# Shaping a minibinder against RcsF

## How the starting design sits

The target is RcsF, a protein of the Rcs stress response system, here from Shewanella. The binder is a 68-residue miniprotein.

Target sequence: MRKYLGMSLMLLVVAGCSNLSFKTNVLENTQRTLYANTVELYTQDEIFRHQYQGLGEVDAVACQTSHHPNFVMPSFESLTKDLKLQTQKKGGNALVLHQCRDSNYAGCISYRECVGYAYAIEE

Starting binder: NNSFHGIQAYARRRKLPEALPKARKIAEDGEKPDDFELIEEGEDDDYIYKTYVDDDGDEYRVYFAKDQ

Predicted structure:
Amino acid sequence: MRKYLGMSLMLLVVAGCSNLSFKTNVLENTQRTLYANTVELYTQDEIFRHQYQGLGEVDAVACQTSHHPNFVMPSFESLTKDLKLQTQKKGGNALVLHQCRDSNYAGCISYRECVGYAYAIEE
Amino acid sequence: NNSFHGIQAYARRRKLPEALPKARKIAEDGEKPDDFELIEEGEDDDYIYKTYVDDDGDEYRVYFAKDQ
Repeated sequence: MRKYLGMSLMLLVVAGCSNLSFKTNVLENTQRTLYANTVELYTQDEIFRHQYQGLGEVDAVACQTSHHPNFVMPSFESLTKDLKLQTQKKGGNALVLHQCRDSNYAGCISYRECVGYAYAIEE
Repeated sequence: NNSFHGIQAYARRRKLPEALPKARKIAEDGEKPDDFELIEEGEDDDYIYKTYVDDDGDEYRVYFAKDQ
């Protein structure tokens, strides 16, 4: 009961303070795309043909916790872009994508993951 | 009441169990945990999102409902 009244007040405050979204997702999304574009997907065999350094496993996951008809799970492509960003942050330029899948995870209505391995390679 | 809808994590799937309660506390109580730093916020057609980074450099995007 008080929770719903507090929710309405918080929504009104957030709506009245729309300037709290002073950071826009447009600029950050552009930077993330640029950084991800410095990393290319390779097969494991292609990696072995270069001088390479392994930088470790990377993974990205998404978890839906409530049934909302308008919520859209991040795509496999979006999660792969996250793996490329993680690779770039490790100083890598190459990603071997092992698996993207939908699966089960406790506390998630829907669960999605991508797993790969980050490399730095010399051309 | 902003409903917590989900989380997108850039890091190890093992961190999801600790991240979910923290995200729920942000949505319910408005309190950011000390080890989360807000680095981005915005909205899409149907939801609000906030992106945090933890002390290990792992990023989490938390989605909230916009509806009333």

Every structure and every effect on binding here is computed, not measured.

The binder's first strand lies alongside a target strand, making backbone hydrogen bonds to the target's Val61, Cys63 and Thr65. Its helix rests Leu16 and Leu20 on a largely nonpolar target patch formed by Val61, Cys63, Tyr105 and Tyr111. From its fourth strand, Glu59 forms salt bridges with the target's Arg32 and Lys89.

Each mutant carries one or more swaps in the binder and is compared with the baseline, the best design so far.

## The scaffold and the edges of the site

Problem: Binder Leu38, in the second strand, has no lasting contact with the target. Does p.Leu38Phe improve predicted binding over the baseline?

Solution: No, predicted binding is on a par, and the swap is dropped. Phe38 also stays clear of the target, so its ring probably has nothing to add, although some contacts elsewhere rearrange.

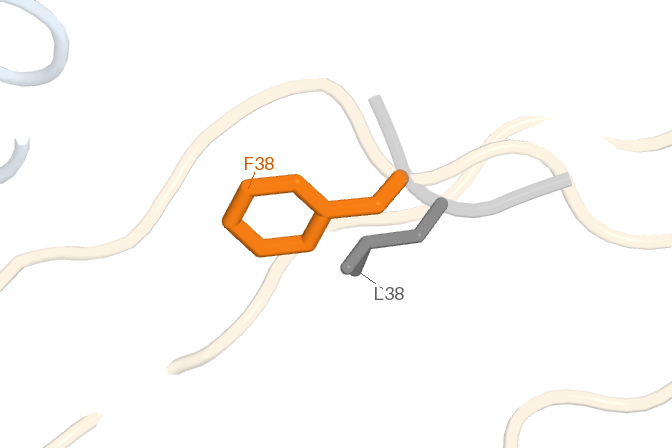
The p.Leu38Phe swap, with the old side chain gray and the new one orange; target residues, blue in these close-ups, are too distant to appear. These views use one predicted model apiece and draw its polar contacts as dashes; the description keeps to bonds found in a majority of the models.

Problem: Binder Arg12, in the loop before the helix, makes a backbone hydrogen bond to the target's Asp59. What does p.Arg12Thr do to the interaction?

Solution: Nothing notable; the modelled interaction holds, and the baseline stays. Thr12 only grazes the target's Asp59 and Val61, and the binder moves, losing some strand pairing. The contacts do not explain why this costs so little.

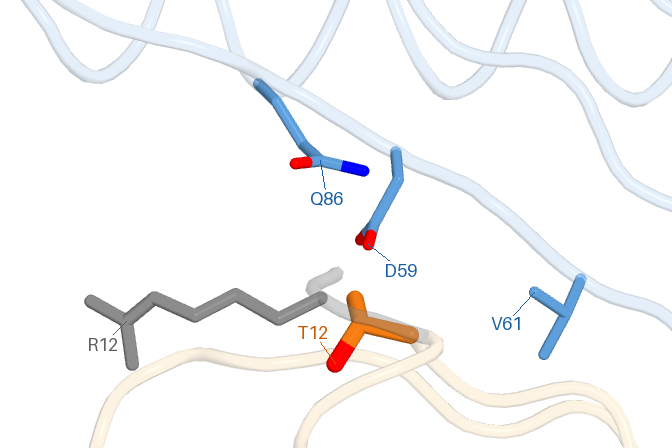
The p.Arg12Thr swap near target Asp59, Val61 and Gln86, with the old binder laid onto the new pose.

Problem: Binder His5, in the first strand, hydrogen-bonds to the target's Thr65 and Ser66 and leans on its His68 and Phe71. Binder Glu41, in the second strand, brushes the target's Asn25. How does predicted affinity change with p.His5Ser/p.Glu41Leu?

Solution: Predicted affinity holds steady, and neither swap is kept. The binder repositions, leaving Ser5 in faint contact with the target loop, while Leu41 still only brushes Asn25. Histidine seems dispensable here, though the paired swaps could mask each other.

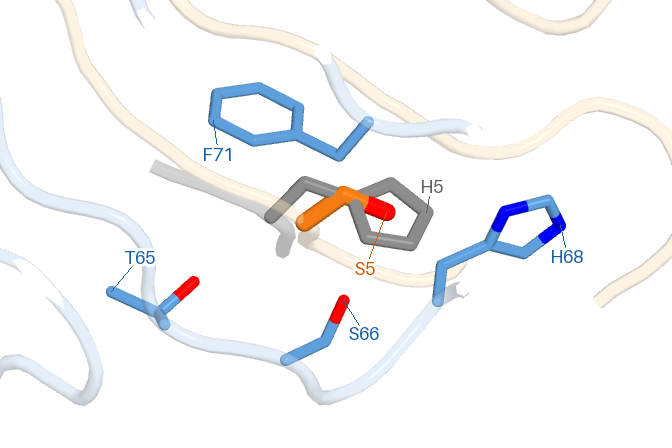
The p.His5Ser swap beside target Thr65, Ser66, His68 and Phe71.

Problem: Binder Asp67, in the tail, makes no consistent target contact. Is p.Asp67Ala expected to increase affinity?

Solution: No; no change is expected, so Asp67 remains. Ala67 is likewise out of contact, and removing a charge this far away probably matters little.

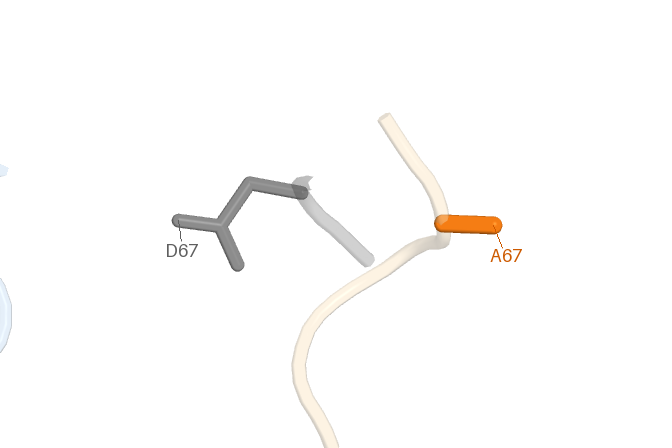
The p.Asp67Ala swap, with the old binder laid onto the new pose and no target residue near enough to draw.

Problem: Binder Glu28, in the helix, also has no regular contact with the target. Does p.Glu28Tyr bind better than the baseline in the prediction?

Solution: No, predicted binding declines, and the swap is discarded. The mutant cannot be placed reliably on the target. No lost contact at this position explains that; an effect on the binder's own helix is one possibility.

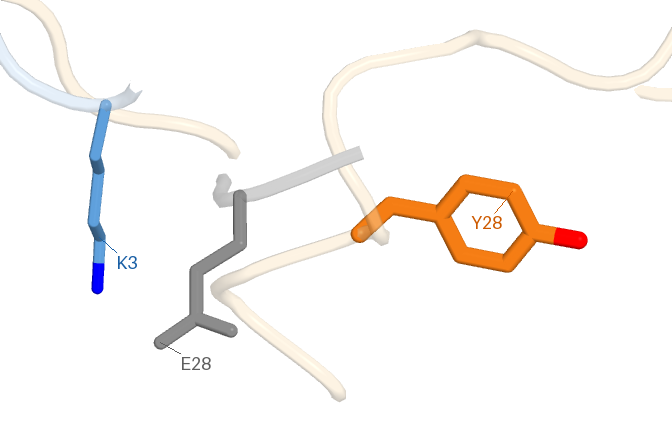
The p.Glu28Tyr swap near target Lys3, with the mutant laid onto the earlier design's pose.

## Along the paired strand

Problem: Binder Tyr10, in the first strand, touches the target's Arg32 and Asp82 and hydrogen-bonds to Arg32 and, through backbone, to Gln86. What does p.Tyr10Val do to the interaction?

Solution: It tightens the predicted interaction, and this mutant becomes the baseline. Val10 only skims the target's Asp59, Ala60 and Val61, but the binder settles differently, bringing its Arg13 against the target's Val61 and Tyr111. Valine favors strands, and its smaller size may allow a better overall fit.

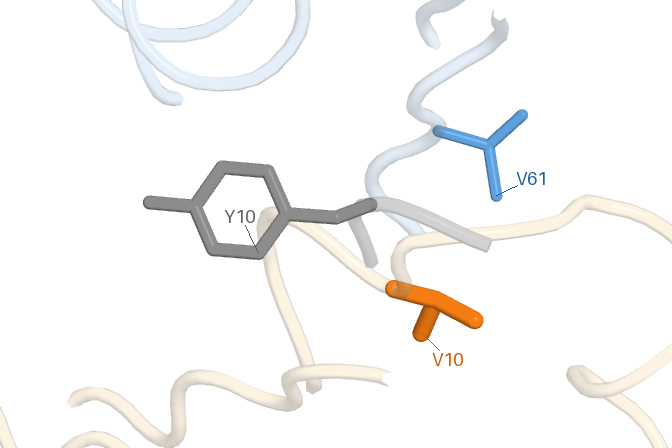
The p.Tyr10Val swap near target Val61, with the old binder laid onto the new pose.

Problem: In this baseline, binder His5 just rests against the target's His68. What change in predicted affinity follows from p.His5Ile?

Solution: Predicted affinity holds steady, so the baseline stands. Ile5 pairs its backbone with the target's Thr65 and Ser66 and contacts His68 and Phe71. Meanwhile, binder Arg12 loses a salt bridge to target Asp59, and Arg13 loses its new contacts. The gains and losses may cancel.

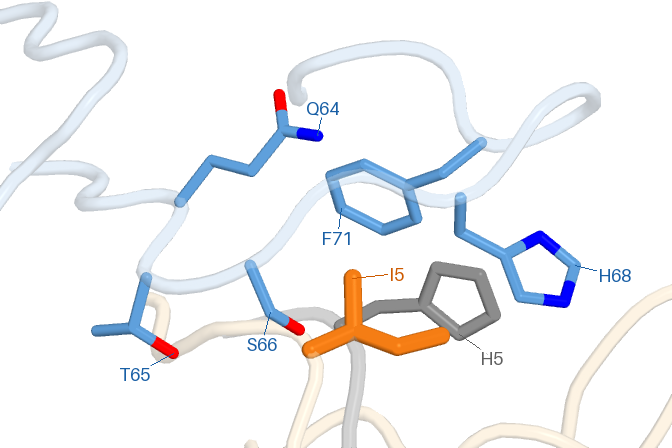
The p.His5Ile swap among target Gln64, Thr65, Ser66, His68 and Phe71.

Problem: Binder His5 still rests on the target's His68, and binder Ala9, in the same strand, pairs its backbone with the target's Val61. Is p.His5Ile/p.Ala9Met expected to increase affinity?

Solution: Yes, an increase is expected, and both swaps enter the baseline. Ile5 makes the same contacts as before. Met9 keeps the backbone pairing and lays its flexible, nonpolar side chain over Val61. Since Ile5 alone made no difference, Met9 likely supplies the gain, though it may need Ile5 to do so.

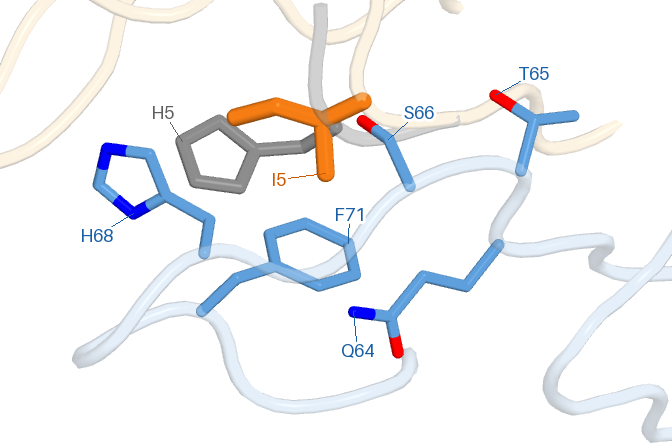
The p.His5Ile swap in the double mutant, with target Gln64, Thr65, Ser66, His68 and Phe71.

Problem: Binder Ala11, just past the strand, lightly touches the target's Asp59, Ala60 and Gln86. Does p.Ala11Leu improve on the baseline's predicted binding?

Solution: No, predicted binding declines, and Ala11 stays. Leu11 gains a backbone hydrogen bond with Asp59, and binder Arg12 also meets that residue, so the contacts do not explain the decline. A bulky nonpolar group may sit poorly in these polar surroundings.

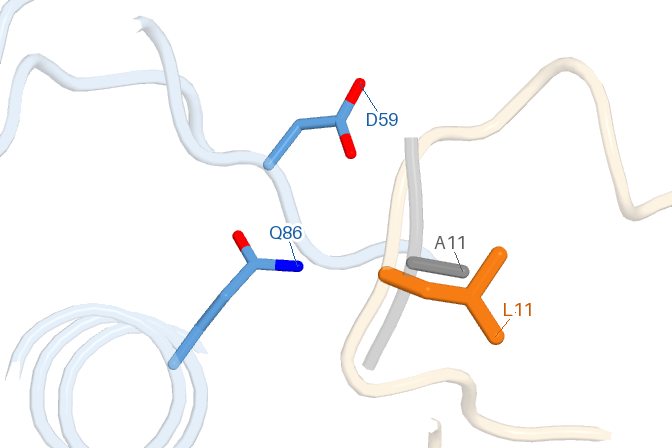
The p.Ala11Leu swap near target Asp59 and Gln86.

## The helix face

Problem: Binder Leu20, in the helix, sits against the target's Cys63. What does p.Leu20His do to the interaction?

Solution: It greatly loosens the predicted interaction and is rejected. No dependable bound arrangement emerges. A flat, polar ring probably cannot replace leucine's nonpolar fit against the cysteine.

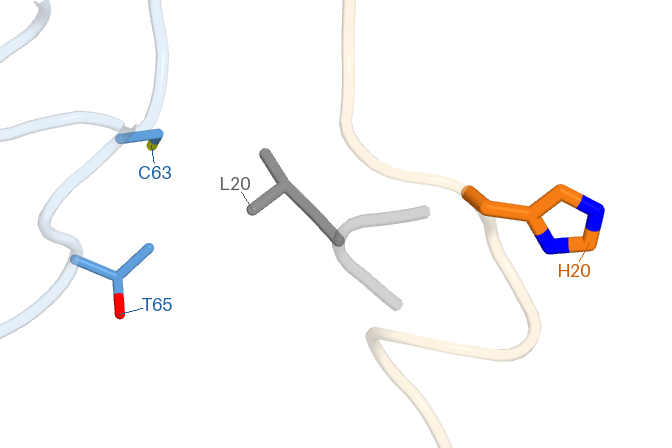
The p.Leu20His swap near target Cys63 and Thr65, with the mutant laid onto the earlier design's pose.

Problem: Binder Leu16, a helical turn away, nestles among the target's Cys63, Tyr105 and Tyr111. How does predicted affinity respond to p.Leu16Asp?

Solution: Predicted affinity falls steeply, so Leu16 stays. The mutant's placement on the target becomes uncertain. Aspartate likely fails to fill the nonpolar site, and burying its charge would be costly.

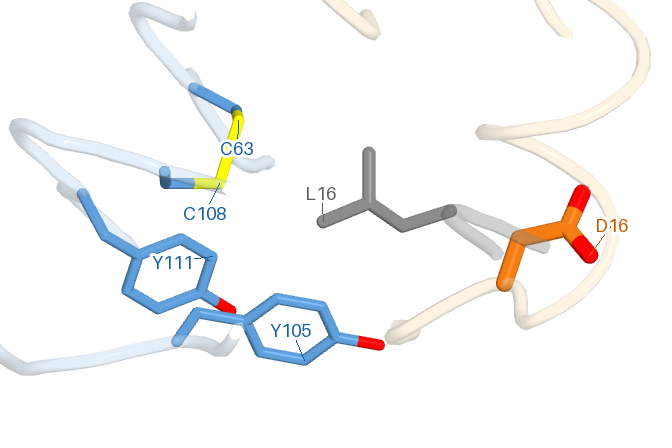
The p.Leu16Asp swap by target Cys63, Tyr105, Cys108 and Tyr111, with the mutant laid onto the earlier design's pose.

Problem: With binder Leu16 in the same site, is the uncharged swap p.Leu16Gln expected to increase affinity?

Solution: No; a large decrease is expected, and the baseline is unchanged. Again the complex cannot be modelled with confidence. Charge alone therefore seems not to be the issue; the site appears to favor leucine's nonpolar shape.

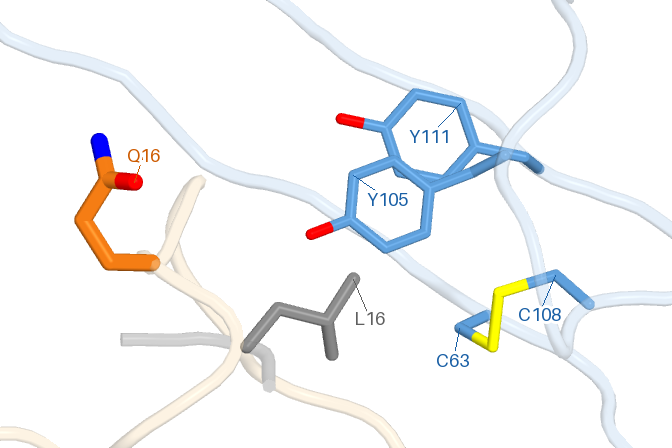
The p.Leu16Gln swap by target Cys63, Tyr105, Cys108 and Tyr111, with the mutant laid onto the earlier design's pose.

## Polar contacts around the site

Problem: Binder Gln8, in the first strand, lies against the target's Pro74 and Leu79 and hydrogen-bonds to its Ser78 and Asp82. Does p.Gln8Glu improve predicted binding over the baseline?

Solution: Yes, predicted binding improves, making this the new baseline. The similarly shaped Glu8 keeps the Pro74 and Leu79 contacts, but loses the hydrogen bonds and puts a negative charge near Asp82. These local changes do not explain the gain. Binder Ala11 now pairs its backbone with target Asp59, which may help.

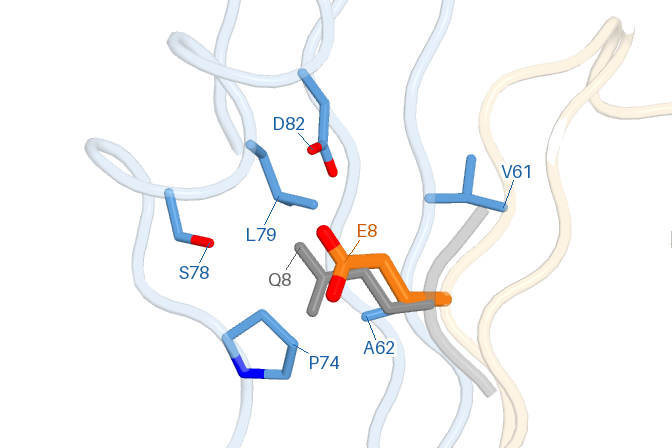
The p.Gln8Glu swap with target Pro74, Ser78, Leu79 and Asp82 among its neighbors.

Problem: Binder Arg13, at the start of the helix, forms a salt bridge with the target's Glu113 but lies near its positive Arg101. What does p.Arg13Asn do to the interaction?

Solution: Nothing notable; the predicted interaction holds, and Arg13 is retained. Asn13 hydrogen-bonds to the target's Tyr111 and, through backbone, to Tyr105, which it also leans on. Giving up both an attraction and a repulsion while gaining neutral contacts may be an even trade.

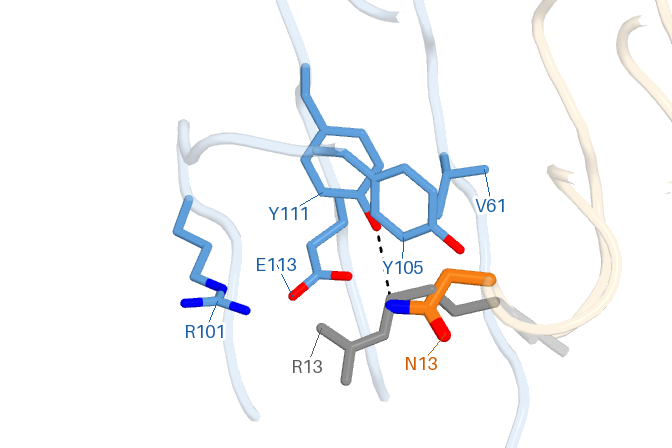
The p.Arg13Asn swap near target Arg101, Tyr105, Tyr111 and Glu113.

Problem: Binder Glu59, in the fourth strand, forms salt bridges with the target's Arg32 and Lys89. What happens to predicted affinity with p.Glu59Arg?

Solution: Predicted affinity falls sharply, and Glu59 is kept. The salt bridges vanish and Arg59 sits close to Arg32. Turning attraction into repulsion is the likely cause.

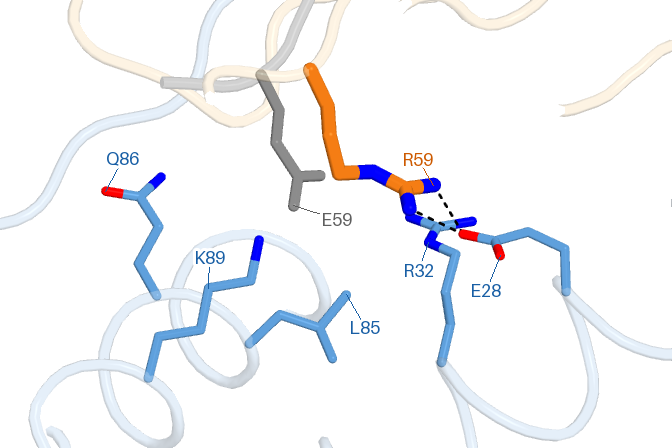
The p.Glu59Arg swap facing target Arg32 and Lys89, with Glu28, Leu85 and Gln86 nearby.

## Where strand and helix meet

Problem: Binder Ile7 pairs its backbone with the target's Cys63, while binder Leu16 contacts Cys63, Tyr105 and Tyr111. Is p.Ile7Val/p.Leu16Ile expected to increase affinity?

Solution: No; a large decrease is expected, and neither swap is carried forward. Val7 keeps the backbone pairing. Ile16 keeps both tyrosines but touches the target's Val61 instead of Cys63. Isoleucine's different branching, valine's smaller size, or both may spoil the fit; this mutant cannot separate them.

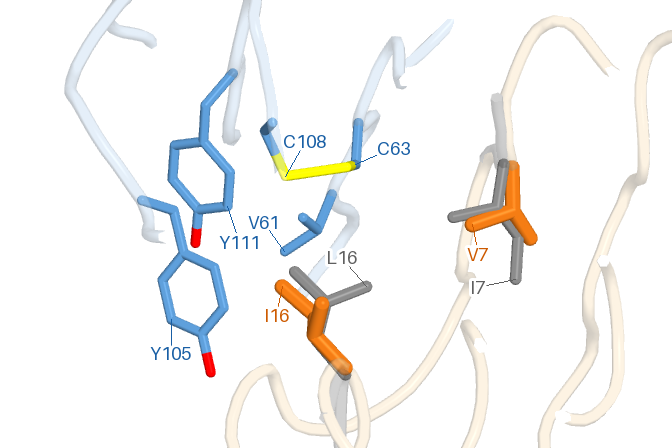
The p.Ile7Val/p.Leu16Ile swaps with target Val61, Cys63, Tyr105, Cys108 and Tyr111.

## The resulting complex

The best design overall is p.His5Ile/p.Gln8Glu/p.Ala9Met/p.Tyr10Val, with all its swaps in the first strand. Its predicted binding is far better than the starting design's, and its interface is modelled with confidence.

Final binder: NNSFIGIEMVARRRKLPEALPKARKIAEDGEKPDDFELIEEGEDDDYIYKTYVDDDGDEYRVYFAKDQ

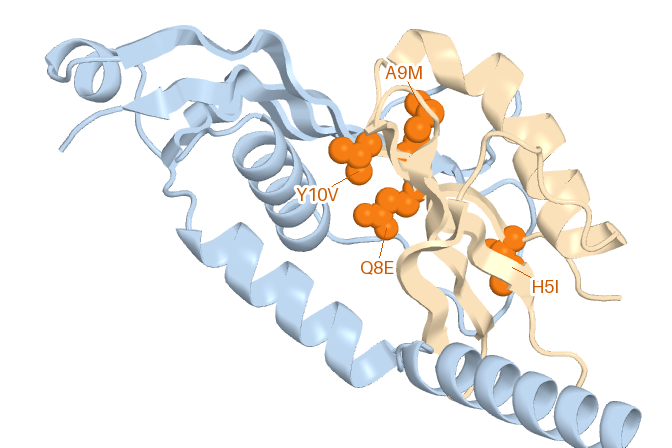
The final complex, with the target pale blue, the binder pale orange and the side chains that differ from the start as orange spheres.

## What RcsF wants from a binder

The predictions favor a binder strand that pairs along the target from Asp59 to Ser66. On that strand, they prefer methionine at position 9, over target Val61, and compact valine at 10, which ends up against target Asp82 and Gln86. Glutamate at 8 does better than glutamine, for unclear reasons. Isoleucine at 5 fits by target His68 and Phe71 but brings no predicted gain alone.

On the helix, they favor leucine at binder position 16, against target Cys63, Tyr105 and Tyr111, and at 20, against Cys63. Binder position 59 is best left acidic, facing target Arg32 and Lys89. Binder positions 12, 13, 38 and 67 tolerate the swaps tried.

The predictions argue against polar side chains at binder positions 16 and 20, a positive charge at 59, leucine at 11 and tyrosine at 28. They also disfavor combining valine at 7 with isoleucine at 16, conservative as both swaps look.